Mutating an antibody Fv against a bacterial acyl carrier protein

The target was a bacterial acyl carrier protein: MNRDQIRSKIAELLGDITDNDDLALTDETTADDVDGWDSVNHVKLIVALESALKIRFDSDEITAPDNVGALVDLIAEKLPSA

The starting Fv, with heavy (HC) and light (LC) chains each numbered sequentially, was: VH: QVQLQESGPGLVKPSETLSLTCTVSGGSISTGVYLWGWIRQPPGKGLEWIGSIFHSGMTSYNPSLKSRVTISVDTSKNQFSLKMNSMTAADTAVYYCARIEFDVDGESLNVRSVTFEYWGQGTLVTVSS VL: QSALTQPPSVSGAPGQRVAISCTGSSANIGAGNDVHWYQQLPRTAPKLLIYGNSNRPSGVPDRFSGSQSGTSASLVITGLQPEDEADYFCQSYDSSLNASVFGTGTKVTVL

A model of the two together, with the target as the first chain:
């Protein structure tokens, strides 16, 4: 998966979690920019990403990304041959 | 073992802002995936969760209080804080800080468990003119 | 659906059994969300007593037990001791309120 595909998956899952079908993300998007992206829904997003992409986040990685771009980079590091 | 201690003024005037700090010792606020929370108990009454924060700064608030509550964290001091605006007599309570363990069901994504593991001793805040 | 409902008080003589009910709804206990119990001794902070419906933290005597069924939970104290005189609160997450909710509290009196 390339970076655009990873970001689209994040938008899909986060949109489902926050009940926002039209969610659009950029690499600079932060949790503060998205209504409903609070600590609870962030954990749901992490769990959903682990399941959908067959990856695992370490506990110190769950809160590490400052924005969507950093989360995309972290996911890319965990994907096979990505 | 992690220990928590509340600090702040015991008396607040109506319409003013409450400011409390919780100091964590016996462990680092920056380790693990714990939430750090505030709970209050009006005298002789039950417990009400106010809100919680990750050490990263991400928060969740009780929707009934969200409009006037701000929780923040200072990891360099191993502390987190509560601000509550527009205080009234109804806000008179013992305020507790706590470490919270949080769990989400991997299949449904529902919040399965929220556990208030360790509590501070509490601090009484009275709202009086 | 608001707070979890508990009887205001229960009492028993030393050595007896008391049970504390905690009645919730389909949005909290009935959704399969864990029930936790806290003991609050007079003028002290609550202390975790039972977590995950039925588990005891280290240091909690086995005379305390918890259970959950349907939309309700129960805390049972067997072999009641004078030091068990306290307030007891159940707690669960409410998925419709997006908040942790506590029970109304039960005062246990040892006669």
């Amino acid at each position: 998966m390339n970076r655009d595909q990873i970001r689209s998956k994040i938008a899909e899952l986060l949109g489902d979690i926050t009940d926002n079908d039209d969610l659009a993300l950029t690499d600079e998007t932060t949790a503060d920019d998205v209504d409903g992206w609070d600590s609870v829904n962030h954990v749901k997003l992490i769990v959903a990403l682990e399941s959908a992409l067959k990856i695992r986040f370490d506990s110190d990685e769950i809160t590490a990304p400052d924005n969507v771009g950093a989360l995309v980079d972290l996911i890319a590091e965990k994907l096979p041959s990505a | 073992q992690v220990q928590l201690q509340e600090s702040g003024p015991g008396l607040v005037k109506p319409s003013e802002t409450l400011s409390l700090t919780c100091t964590v010792s016996g462990g680092s606020i920056s380790t693990g995936v714990y939430l750090w929370g505030w709970i209050r108990q009006p005298p002789g009454k039950g417990l009400e969760w106010i809100g919680s924060i990750f050490h990263s700064g991400m928060t969740s608030y009780n929707p009934s209080l969200k409009s006037r509550v701000t929780i923040s964290v200072d990891t360099s001091k191993n502390q987190f804080s509560l601000k509550m605006n527009s205080m009234t007599a109804a806000d008179t309570a013992v305020y507790y800080c706590a470490r919270i363990e949080f769990d989400v069901d991997g299949e449904s994504l529902n919040v399965r468990s929220v556990t208030f593991e360790y509590w501070g001793q509490g601090t009484l805040v009275t709202v009086s003119s | 659906q608001s707070a979890l409902t508990q009887p205001p008080s229960v009492s028993g003589a030393p050595g007896q059994r008391v049970a504390i009910s905690c009645t919730g709804s389909s949005a909290n206990i009935g959704a399969g969300n864990d029930v936790h119990w806290y003991q609050q001794l007079p003028r002290t902070a609550p202390k975790l007593l039972i977590y995950g419906n039925s588990n005891r933290p280290s240091g909690v005597p086995d005379r305390f037990s918890g259970s959950q069924s349907g939309t309700s939970a129960s805390l049972v104290i067997t072999g009641l001791q004078p030091e068990d005189e306290a307030d007891y609160f159940c707690q669960s997450y409410d998925s419709s309120l997006n908040a942790s909710v506590f029970g109304t509290g039960t005062k246990v009196t040892v006669l």

No binder here was made or tested; all structures and binding effects are predictions.

Trial 1 made HC S60L in CDR-H2, where the serine hydrogen-bonded to target S39 and the backbone of S39 and V40. Relative to the starting design, predicted binding deteriorated. Leucine packed against target D38 and V40 but formed none of those bonds. A larger, nonpolar side chain probably suited this polar spot poorly.

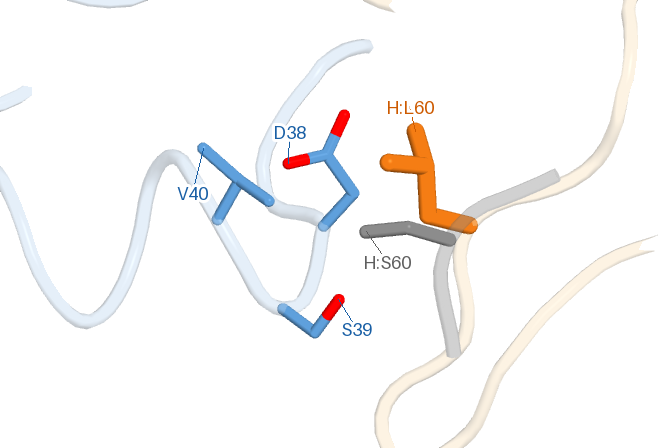
HC S60L beside target D38, S39 and V40, with the old side chain gray, the new one orange and target residues blue. Only one of the repeated predictions is pictured each time, with dashes for its possible hydrogen bonds; the text goes by what most predictions agree on, which may be fewer bonds.

Trial 2 combined HC V33T+L35I in CDR-H1. V33 rested against target S59 and I62, while L35 only grazed S39. Predicted affinity was compromised. T33 kept only I62, and I35 had no steady contact. HC M58 gained target A31, but HC S60 lost its bonds to the target backbone. This trial alone could not apportion the blame.

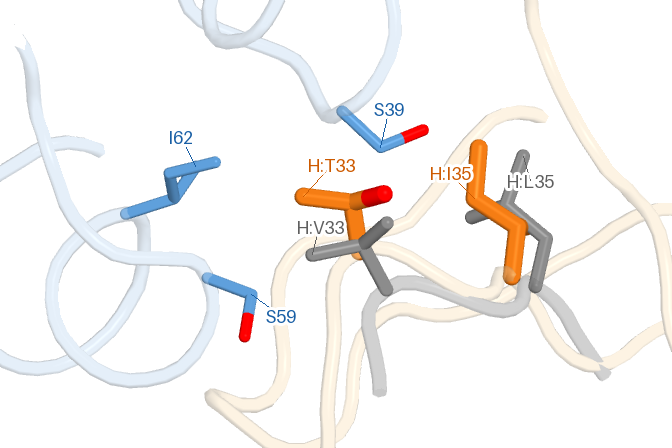
HC V33T+L35I with target S39, S59 and I62.

Trial 3 changed only that leucine near target S39, with HC L35V. The mutation was predicted to weaken binding. Valine made no steady contact, and HC S60 lost all its hydrogen bonds to the target. Leucine may therefore have mattered indirectly, by supporting the surface around S60.

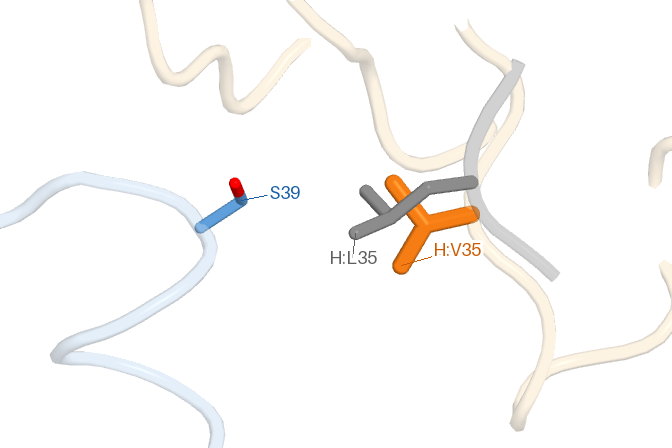
HC L35V with target S39.

Trial 4 returned to the serine bonded to target S39 and V40, with HC S60D. The modelled interaction roughly matched that of the starting design, which stayed the best design so far. Aspartate packed against target V40, lacked the hydrogen bonds and sat near the like-charged D38. The contacts did not explain this tolerance, though being short and polar may have helped.

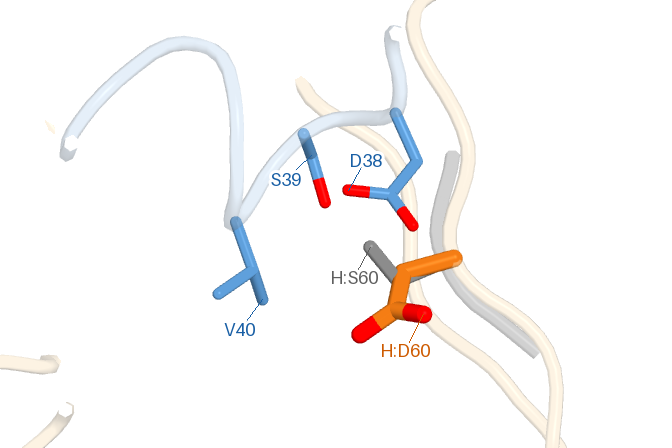
HC S60D with target D38, S39 and V40.

Trial 5 used HC S60D+F102Y, replacing both that serine and a CDR-H3 phenylalanine lying against target V40 and V43. According to the prediction, this variant bound worse than the best design so far. D60 sat as before, and Y102 kept only V40. HC M58 gained target A64, while HC S56 lost T63. Since S60D alone was neutral, suspicion fell on tyrosine, whose hydroxyl may have suited the nonpolar patch poorly.

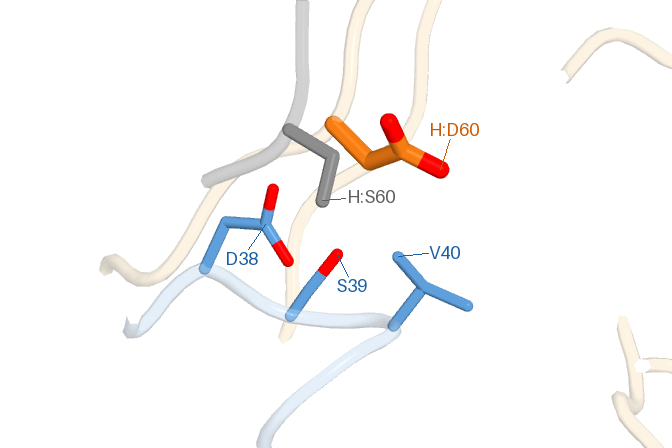
HC S60D with target D38, S39 and V40.

Trial 6 tested HC L35W at the leucine that brushed target S39. Predicted binding deteriorated sharply. The model could not place the complex reliably, so new contacts were unknown. Tryptophan was plausibly too large for the space.

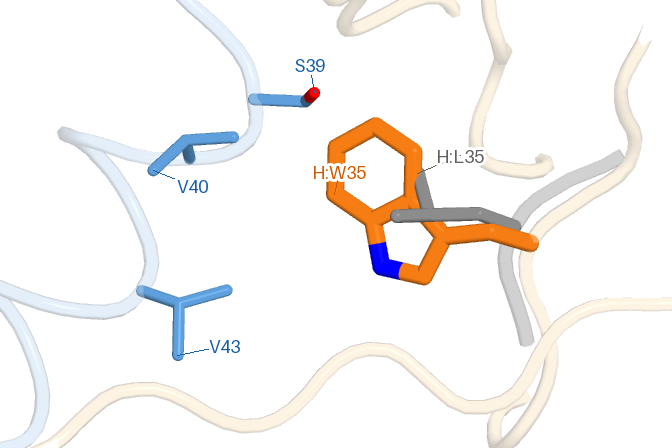
HC L35W laid onto the earlier pose, with target S39, V40 and V43.

Trial 7 made HC G106D in CDR-H3, where glycine scarcely reached target V47. Predicted affinity was essentially unaltered, and the mutation was not kept. Aspartate packed against V47, but a charged group presumably gained little from a nonpolar neighbour.

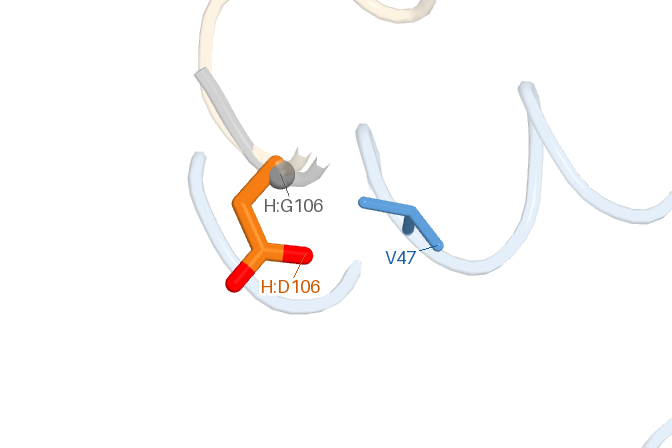
HC G106D with target V47.

Trial 8 made HC S56N in CDR-H2, where serine lay against target T63. The mutation was predicted to strengthen binding, and this variant became the best design so far. Asparagine kept the packing and added a hydrogen bond to the T63 backbone, which its longer amide side chain probably reached more easily.

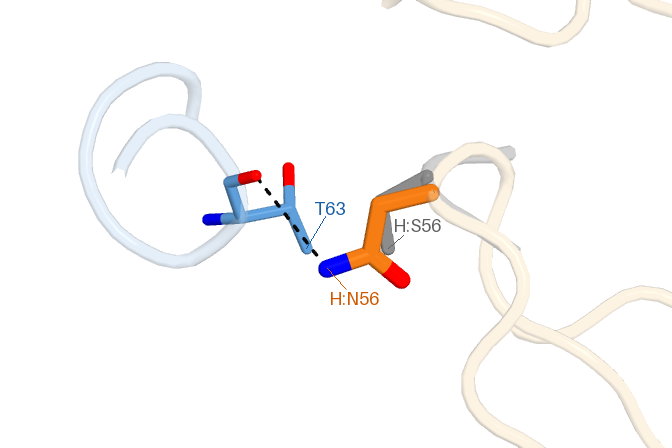
HC S56N with target T63.

Trial 9 added HC D105Y, at a CDR-H3 aspartate in only faint contact with target V47. The modelled interaction was far weaker than that of the best design so far. No reliable pose emerged, so contacts offered no explanation. The aspartate may have helped shape the loop.

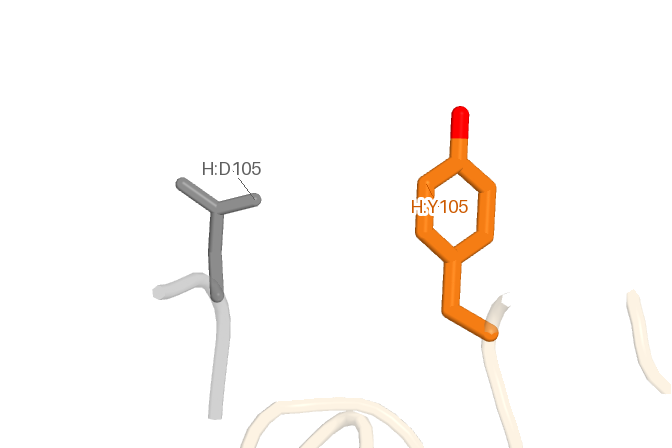
HC D105Y laid onto the earlier pose, with no target residue close enough to draw.

Trial 10 tried HC V111R, at a CDR-H3 valine that skimmed target V40 and K44. According to the prediction, this variant bound far worse. Its placement on the target was also uncertain. A long, positive side chain might have crowded the interface or been repelled by K44.

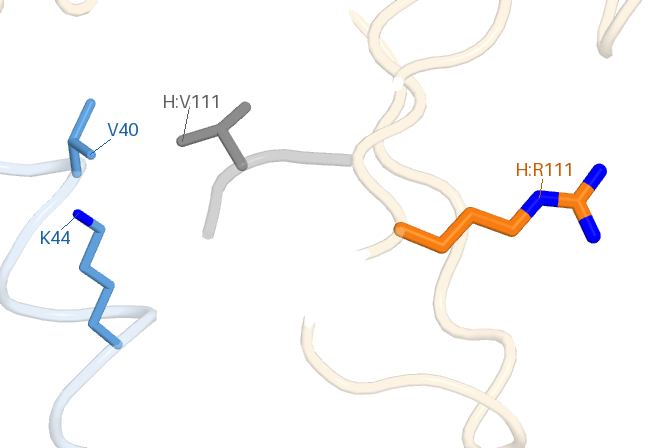
HC V111R laid onto the earlier pose, with target V40 and K44.

Trial 11 combined HC V33G+R112K. V33 packed against target S59 and I62, while R112, in CDR-H3, had no steady contact. Predicted binding improved, and both mutations were carried forward alongside S56N. G33 formed a backbone-to-backbone hydrogen bond with target S59, the HC G32 backbone bonded to target D60, and HC M58 gained A31. K112 still made no steady contact. Removing the valine side chain may have let CDR-H1 approach more closely, but neither mutation was tested alone.

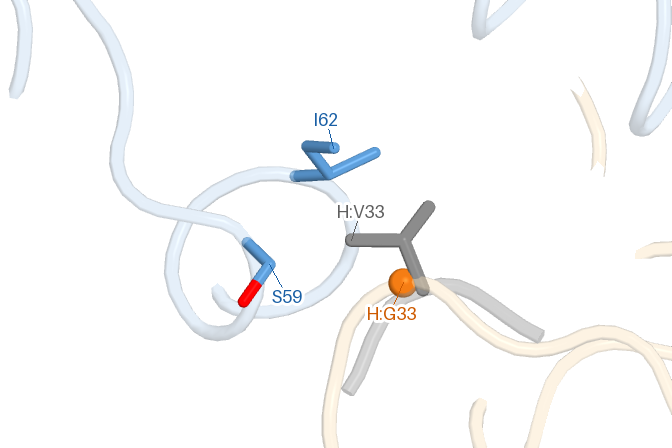
HC V33G with target S59 and I62.

Trial 12 made HC S60K, where serine now bonded to target S39 and the V40 backbone. Predicted affinity was severely compromised. Lysine formed a salt bridge with target D38 and packed against V40, but the hydrogen bonds disappeared. Since aspartate had been tolerated, fit probably mattered more here than complementary charge.

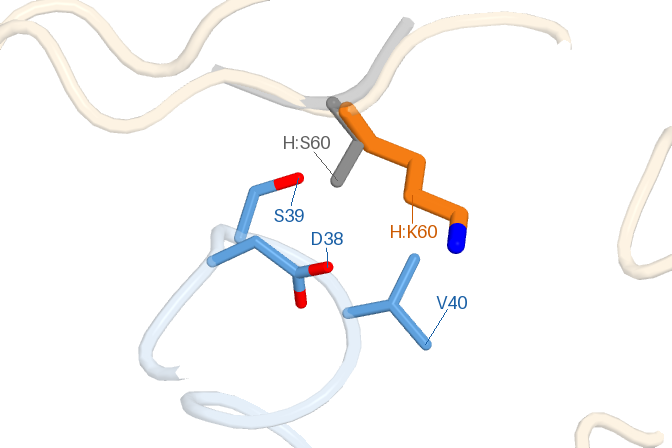
HC S60K with target D38, S39 and V40.

Trial 13 tested HC L35I alone, again at the leucine bordering target S39. It was predicted to weaken binding. Isoleucine made no steady contact, HC S60 lost its bonds to target S39 and V40, and HC F102 lost V43. As with valine, branching next to the backbone seemed to unsettle nearby residues, so L35I could have accounted for the loss in trial 2.

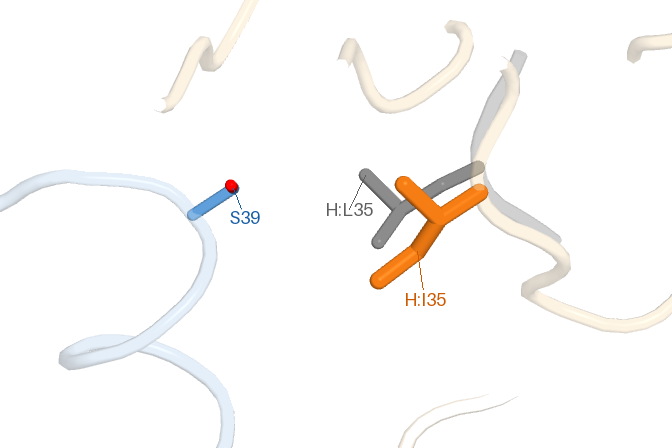
HC L35I with target S39.

Trial 14 made HC F102I, at the ring lying against target V40 and V43. The modelled interaction was stronger than that of the best design so far, and the mutation was kept. Isoleucine touched only V40, so added contact did not explain the gain. Tyrosine had also lost V43, suggesting that isoleucine's compact, fully nonpolar shape made the difference.

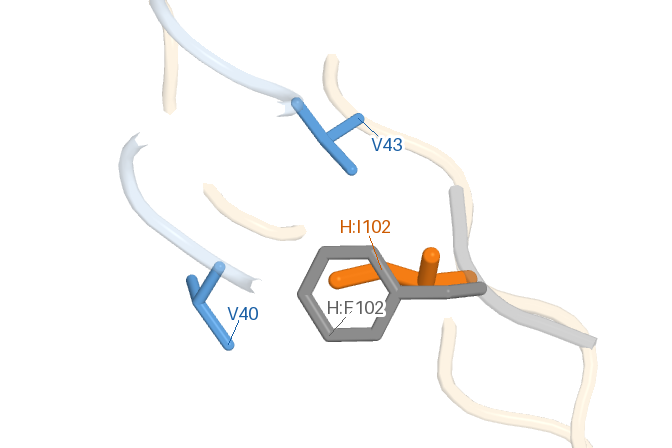
HC F102I with target V40 and V43.

Trial 15 made HC L109H in CDR-H3, where leucine packed against target I17, V47 and A48. According to the prediction, this variant bound about as well as the best design so far, and it was not adopted. Histidine kept A48, lost I17 and V47, and hydrogen-bonded to target S51. The new bond perhaps offset the lost packing.

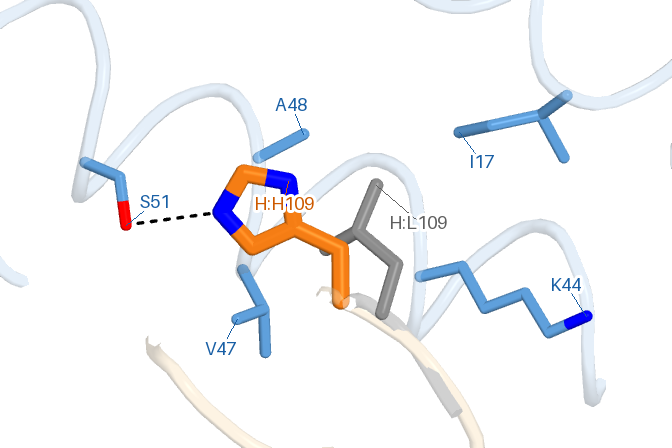
HC L109H with target I17, K44, V47, A48 and S51.

The best design overall, from trial 14, carried HC V33G+S56N+F102I+R112K with an unchanged LC. It had a confidently modelled interface and was predicted to bind far better than the starting design. Its sequence was: VH: QVQLQESGPGLVKPSETLSLTCTVSGGSISTGGYLWGWIRQPPGKGLEWIGSIFHNGMTSYNPSLKSRVTISVDTSKNQFSLKMNSMTAADTAVYYCARIEIDVDGESLNVKSVTFEYWGQGTLVTVSS VL: QSALTQPPSVSGAPGQRVAISCTGSSANIGAGNDVHWYQQLPRTAPKLLIYGNSNRPSGVPDRFSGSQSGTSASLVITGLQPEDEADYFCQSYDSSLNASVFGTGTKVTVL

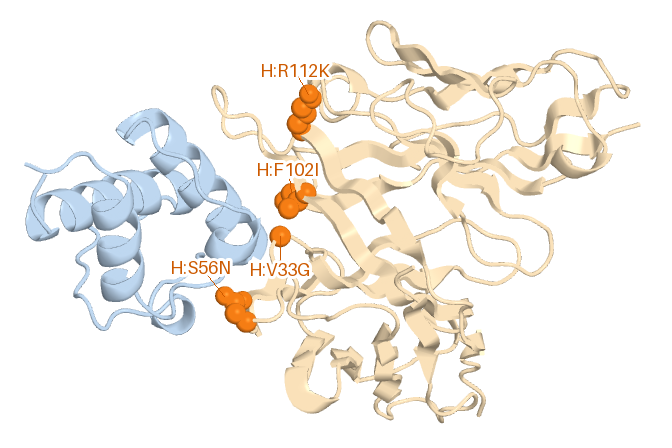
The final complex, with the target pale blue, the binder pale orange and the mutated side chains as orange spheres.

Against this target, the predictions favored an HC-led interface centred on the helix bearing target S39, V40 and V43. HC S60 hydrogen-bonded to target D38, S39 and V40, and its position needed a short polar side chain. The HC T59 backbone also bonded to target S39, HC F54 and M58 packed around it, and HC L35 seemed to provide support. At target T63, HC H55 supplied a hydrogen bond and asparagine was preferred at HC 56, although N56 showed only packing in the final model. Glycines at HC 32 and 33 made backbone bonds to target D60 and S59.

In CDR-H3, the predictions favored aliphatic side chains, with HC I102 on target V40, HC V104 on V43, K44 and V47, and HC L109 on I17, V47 and A48, where histidine was also tolerated. They argued against replacing HC L35, and against leucine or lysine at HC 60, tyrosine at HC 105 and probably 102, and arginine at HC 111. Residues that hardly touched the target were often poor places for substitution.